# A helical minibinder against a DUF4783 domain

A protein surface that mixes greasy side chains with charged ones poses a chemical problem: a binder must cover the former without stranding the latter or crowding them with like charges. The target here, a DUF4783 domain-containing protein from a Bacteroidales bacterium, presents such a surface on its β-strands. Every structure and outcome below is computed, and none has been measured.

Target sequence: MKKKVLIGLTLCLLLTPLLAQPSNQITQALSKGDINTLSQFLGDEVALTINKESKELSKKDTTEELVAFFSKNKVISFEMKHQGDRNGSAYIMGELTTSNGAFRVNCFLKKSDKGLYIHRIRIEK

Starting minibinder, 64 residues: PEELLKEMQDYLFVLKDMEEEIEELIKNLKNPKSIKRARSRIDDYITFRGFFFDFLAKKMEELQ

Folding the sequences together gives this model.
């Protein structure tokens, strides 16, 4: 008698993950140094920290800084270590291996009408 | 148990860095823009502590 309700709930859960997979796209972009894809997830204003130097930048200026960073640090791989989501917020934490060594990367996301966007990135040794 | 400790240290390292950044912002409060930046960093810290507690709760559940 209640089994129809359970099946309906399961189907709804299966549909939701397909639309909310920005962490996979961000992780793949990081692993390839794909700034074009990564920039699609940037918010209008981003808090960017690279080796303890923090700046409040536009999407455009953040993209330019990341291009400069990846030009000097050629990406070899990215290993996602942790991720999570909570009502309107998400994070991705991992290790970026580059030609100049490994960096810790932390991306902080918030929800908007258009989906999740990155509002803060930390890249540190 | 050693893997759990390493995973926990990943979170703790980030939390410590966020705390240090907040402390520096508080020392340099000057205008509404700097106050807004400090509030944003505090909000991020609170949210990330929530992620850390979620991780811990999940790990403790797995140990039972």
């Amino acid at each position: 008698m209640k089994k129809k309700v359970l099946i309906g709930l399961t189907l709804c859960l299966l549909l939701t993950p397909l639309l909310a997979q920005p962490s996979n796209q961000i992780t793949q972009a990081l692993s390839k140094g794909d700034i074009n894809t990564l920039s699609q997830f940037l918010g209008d204003e981003v808090a960017l920290t690279i080796n303890k130097e923090s700046k409040e930048l536009s999407k455009k200026d953040t993209t330019e800084e990341l291009v400069a960073f990846f030009s000097k640090n050629k990406v070899i791989s990215f290993e996602m270590k942790h991720q999570g989501d909570r009502n309107g917020s998400a994070y991705i934490m991992g290790e970026l291996t580059t030609s100049n060594g490994a960096f810790r990367v932390n991306c902080f996301l918030k929800k908007s009408d258009k989906g999740l966007y990155i509002h803060r990135i930390r890249i540190e040794k | 148990p050693e893997e759990l400790l390493k995973e926990m240290q990943d979170y703790l390292f980030v939390l410590k860095d966020m705390e240090e950044e907040i402390e520096e912002l508080i020392k340099n409060l000057k205008n509404p823009k700097s106050i807004k930046r400090a509030r944003s960093r505090i909000d991020d810290y609170i949210t990330f502590r929530g992620f850390f507690f979620d991780f811990l709760a999940k790990k403790m559940e797995e140990l039972q």

The binder lays two helices across a nonpolar patch formed by target Y91, M93 and F108, near target arginines R86, R104, R120 and R122. Each variant is made from the best design so far, called the parent, and compared with it.

## D10->W, R41->Q and G50->Y

Binder D10, in helix 1, hydrogen-bonds to target H82 and pairs with R104. In helix 2, R41 pairs with target E56 but lies near the like-charged R120, while G50 grazes target R86.

The variant underperforms in silico. W10 rests on target K81, M93, G94 and R104, Q41 hydrogen-bonds to R120, and Y50 lies against R86. The added packing may not repay the lost charge pairs, though no single substitution can be blamed.

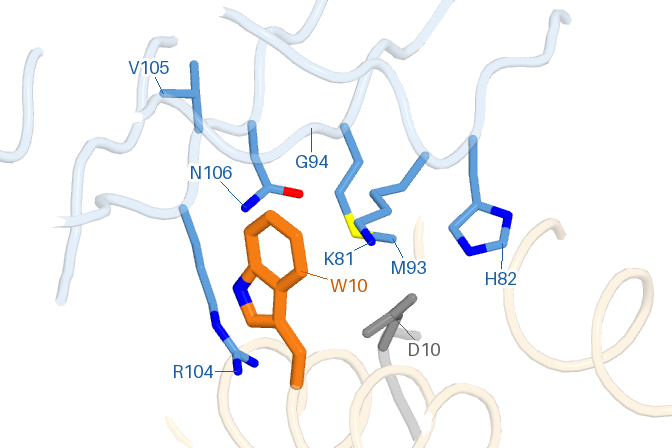
D10->W near target H82, M93 and R104, with the old side chain gray, the new one orange and target residues blue. The close-ups each come from a single predicted structure, whose polar contacts are dashed; the discussion ignores those that don't recur across predictions.

## D44->N and F48->Y

In helix 2, D44 hydrogen-bonds to target H119 and forms a salt bridge with R120. F48 covers the nonpolar patch.

This pair underperforms by a wide margin in silico, and no reliable bound structure emerges. Removing the charge or pushing a hydroxyl into the patch could each be responsible.

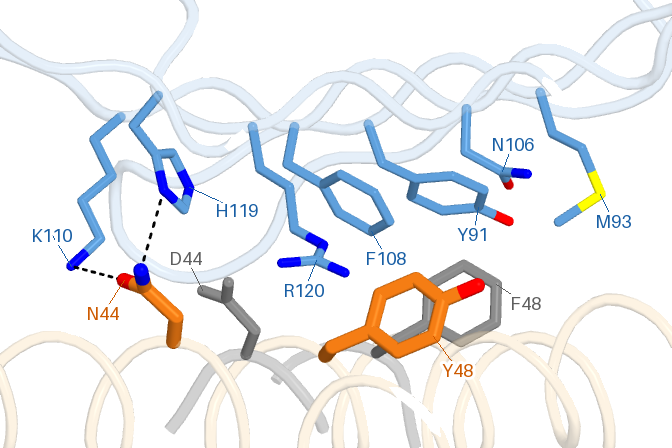
D44->N and F48->Y with target Y91, M93, F108, H119 and R120.

## D10->H

Here binder D10, the partner of target H82 and R104, changes alone.

In silico, the variant underperforms the parent. H10 touches only target M93, and binder Y11 loses its hold on target Y91. A small carboxylate probably suits this position better than a largely neutral ring does.

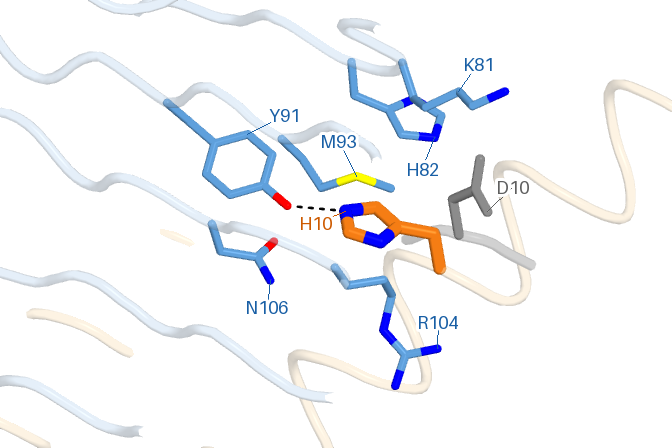
D10->H beside target H82, M93 and R104.

## V14->Y

Binder V14, in helix 1, sits against target M93.

Tyrosine underperforms valine in silico, even though it reaches target N106 and R122 as well as M93. Its rigid, polar-tipped ring may fit the space poorly.

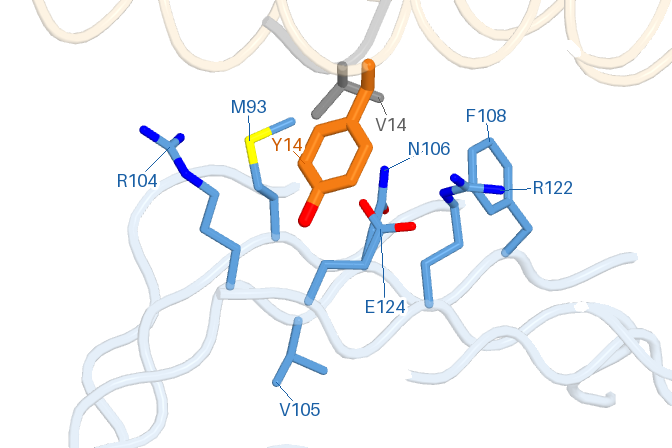
V14->Y among target M93, N106 and R122.

## D17->E

Binder D17, in helix 1, lies close to target E124, another negative charge.

The variant outperforms the parent in silico and takes its place. E17 is still near E124, but now forms salt bridges with target R104 and R122. The extra methylene apparently brings the carboxylate within reach of favorable partners.

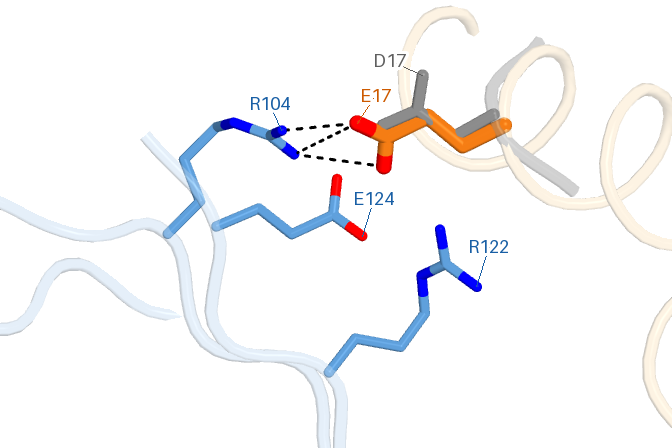
D17->E with target R104, R122 and E124.

## Y11->K, E17->R and F48->S

Binder Y11, in helix 1, leans on target H82. E17 pairs with target R104 and R122, and F48 covers the nonpolar patch.

The result underperforms severely in silico, with no dependable binding geometry. Adding positive charge near arginines and stripping away aromatic surface are both plausible causes, but they cannot be separated.

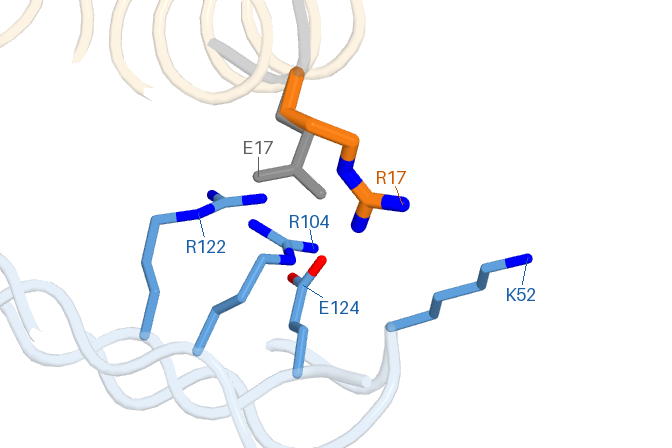
E17->R, with the variant laid onto the parent's pose, near target K52, R104, R122 and E124.

## F55->L

Binder F55, in helix 2, only brushes target H82.

Leucine underperforms in silico and makes no lasting contact with the target. So faint a lost contact does not readily explain the result.

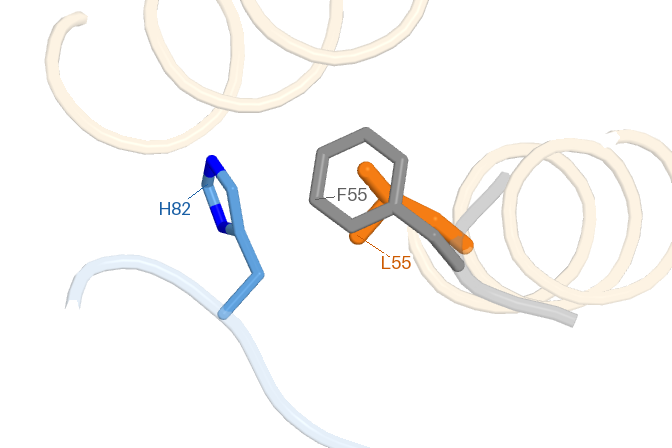
F55->L beside target H82.

## M18->Y

Binder M18, in helix 1, rests on target F108.

The variant runs about level with the parent in silico and is not kept. Y18 lies against target R120 instead. Binder E20 gains a salt bridge to target K52, while D44 loses its bridge to R120, so gains and losses may cancel.

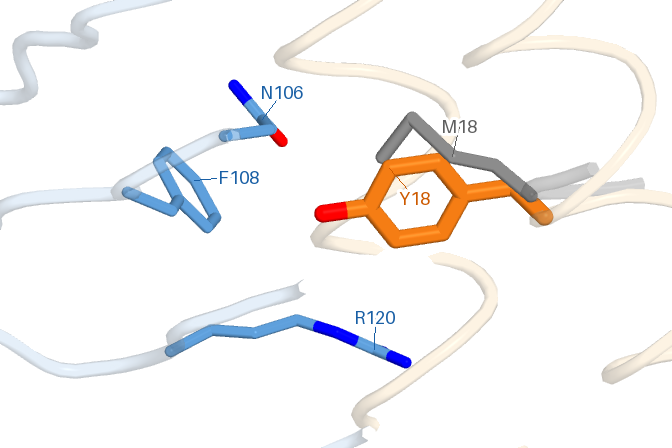
M18->Y near target N106, F108 and R120.

## V14->L

The parent still has valine at position 14, touching target M93.

Leucine outperforms it in silico, and this variant becomes the parent. L14 contacts target M93, N106 and R122, the same residues that tyrosine reached. The difference therefore probably lies in shape and polarity, with a moderately sized aliphatic chain fitting more comfortably than a phenol.

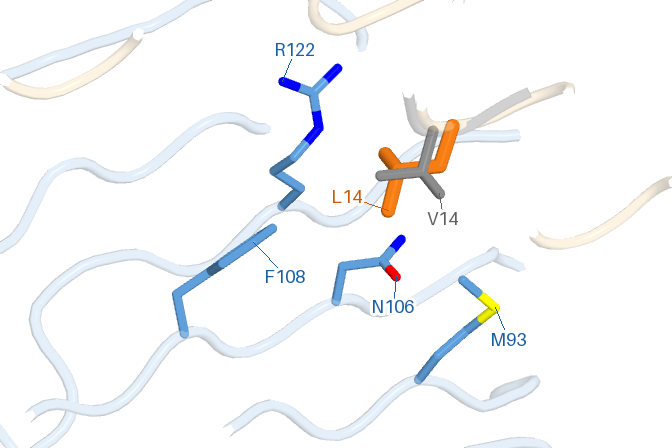
V14->L among target M93, N106, F108 and R122.

## D43->A

Binder D43, in helix 2, forms a salt bridge with target K110.

In silico the variant is about even with the parent, which stays. A43 has no persistent target contact, suggesting that this bridge contributes little, as is common when water competes for the charges.

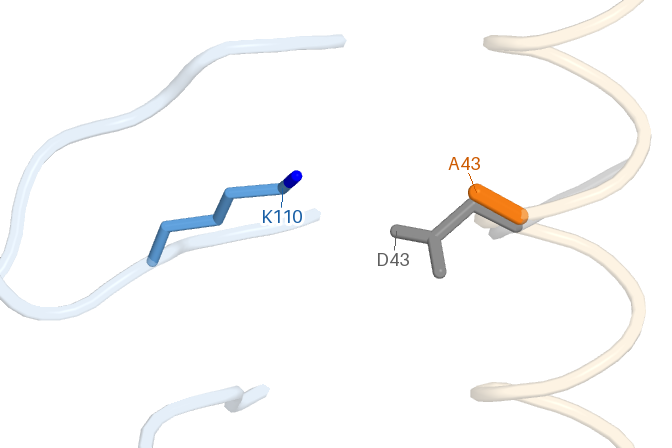
D43->A beside target K110.

## R41->A and E61->K

Binder R41 pairs with target E56 but presses against the like-charged R120. E61, farther along helix 2, makes no regular contact with the target.

Together the substitutions outperform the parent in silico, and both are carried forward. A41 just grazes target R120, and K61 stays clear of the interface. Relief of repulsion between arginines is a reasonable explanation, but neither change is tested alone, and glutamine at 41 appeared in a variant that underperformed.

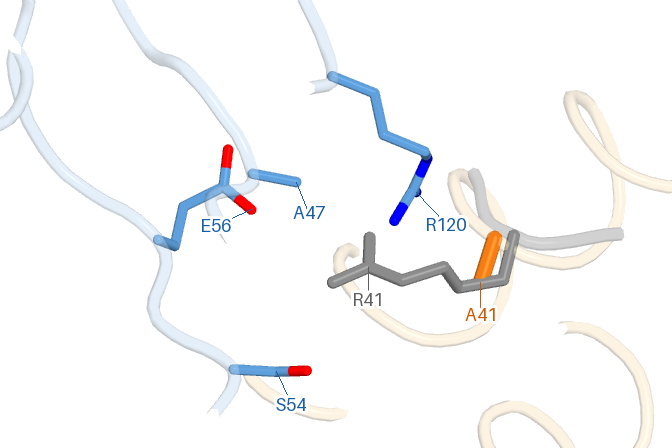
R41->A with target S54, E56 and R120.

## S40->R

Binder S40, in helix 2, hydrogen-bonds to target R120.

The variant neither outperforms nor underperforms appreciably in silico, so serine stays. R40 pairs with target E56 and hydrogen-bonds to the backbone of E45 and H119. These gains may merely offset the lost bond and the cost of ordering a long side chain.

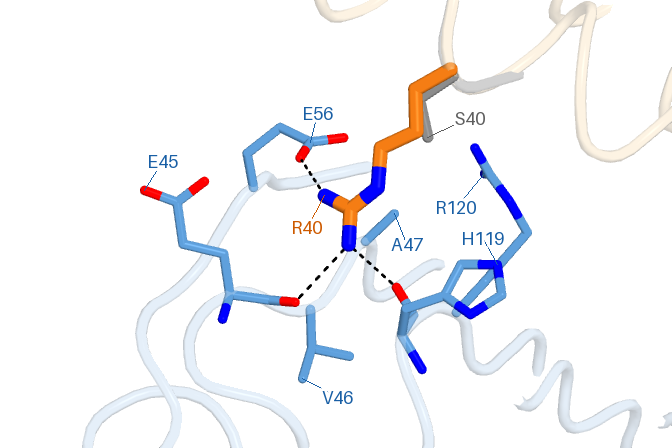
S40->R with target E45, E56, H119 and R120.

## R37->I, S40->N and F48->M

Along helix 2, R37 lies against target E56, S40 hydrogen-bonds to target R120, and F48 covers target Y91, M93 and F108.

This combination outperforms the parent in silico and replaces it. I37 still touches E56, N40 only skims R120, and M48 sits on Y91 and F108. Binder Y11 now reaches target M93, and E17 pairs with K52, a target loop residue. Flexible methionine may let the helices settle differently while keeping the patch covered, but the credit belongs to the set.

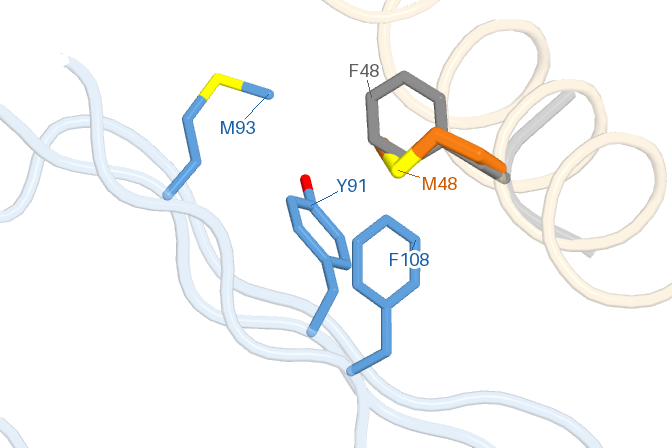
F48->M over target Y91, M93 and F108.

## D10->T and L14->F

Binder D10 hydrogen-bonds to target H82, while L14 now nestles against target M93, N106 and F108.

In silico, this variant underperforms badly. T10 contacts target M93 and R104 instead of H82. F14 spreads across M93, R104, V105, N106 and R122 but leaves F108, and binder Y11 loses its hydrogen bond to target Y91. Either substitution could be at fault, since each resembles an earlier unfavorable change.

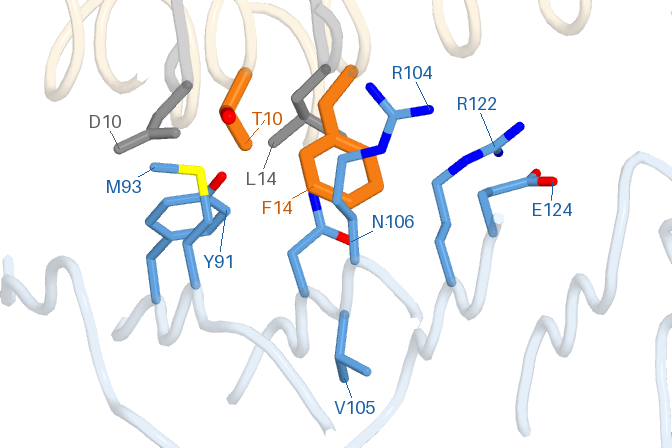
D10->T and L14->F with target Y91, M93, R104, N106 and R122.

## L14->Y and D44->I

Binder L14 contacts target M93, N106 and F108. D44 lies against target F108, hydrogen-bonds to H119 and pairs with R120.

The variant underperforms heavily in silico, and its placement on the target is uncertain. Tyrosine at 14 already fared poorly alone, and isoleucine cannot supply the polar bonds of D44, so both may contribute.

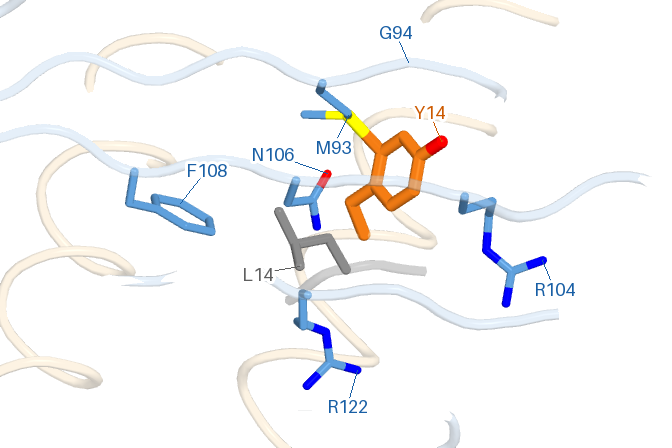
L14->Y near target M93, N106, F108 and R122.

## L14->A

This substitution trims binder L14, which meets target M93, N106 and F108, to a methyl group.

Alanine underperforms leucine in silico. It makes only glancing contact with target Y91, M93 and N106, and binder Y11 loses its contact with Y91. The space is probably underfilled, just as aromatic rings seem to overfill it.

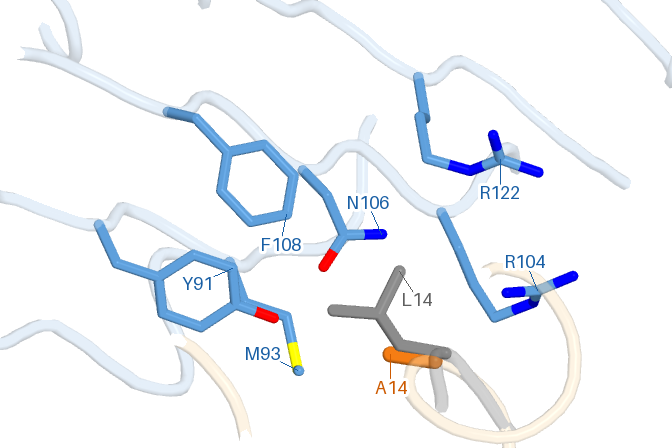
L14->A among target Y91, M93, N106 and F108.

## E17->W

Binder E17 pairs with target K52 and lies against the like-charged E124.

Tryptophan underperforms by a large margin in silico. It rests on E124 but cannot form the salt bridge, and binder E21 loses its hydrogen bond to target S54. A bulky neutral ring appears ill suited to this charged edge, even though it removes a repulsion.

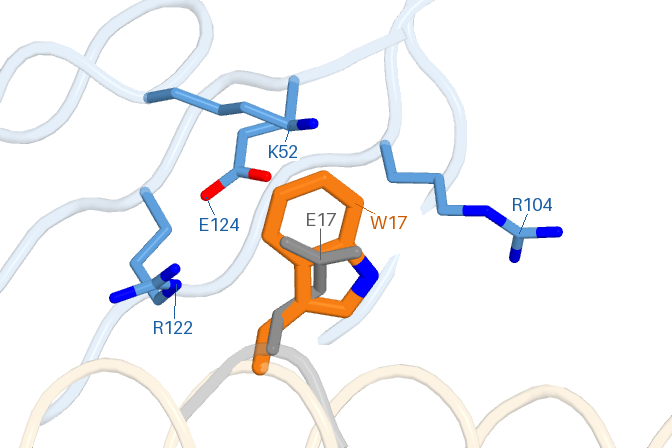
E17->W with target K52, R104, R122 and E124.

## The resulting design

The best design carries V14->L, D17->E, R37->I, S40->N, R41->A, F48->M and E61->K. It far outperforms the starting binder in silico, and its interface is predicted with confidence.

Final sequence: PEELLKEMQDYLFLLKEMEEEIEELIKNLKNPKSIKIARNAIDDYITMRGFFFDFLAKKMKELQ

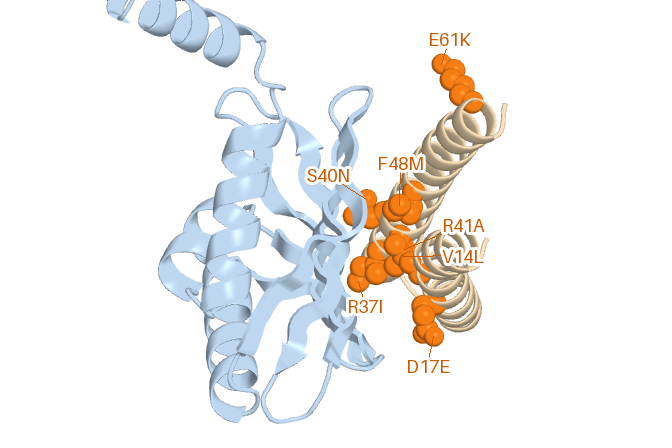
The final complex, with the target pale blue, the binder pale orange and side chains that differ from the start as orange spheres.

## What this target wants from a binder

The predictions favor well-fitted nonpolar side chains over target Y91, M93 and F108. The clearest case is binder position 14, where leucine does better than alanine, valine or tyrosine. Position 48 accommodates methionine or phenylalanine, whereas serine and tyrosine appear only in variants that fare very poorly. Y11 and M18 complete the cover, and F55 is preferred to leucine. Binder F51, never varied, spans target G84 to R86 and S89 to Y91.

Around this core, the predictions favor acidic residues: aspartate at 10 for target H82, and glutamate at 17, long enough to reach nearby basic residues. Binder D44 engages target H119 and R120, although it is never replaced alone. E21 and D54, both untested, pair with target R120 and R122, and with R86, respectively. Positions 18, 40 and 43 show some tolerance.

The models argue against aromatic rings at 10, 14 and 17 and, less certainly, against positive charge facing the target's arginines. Touching more of the target does not by itself improve predicted binding; side chains of suitable size, shape and charge appear to matter more.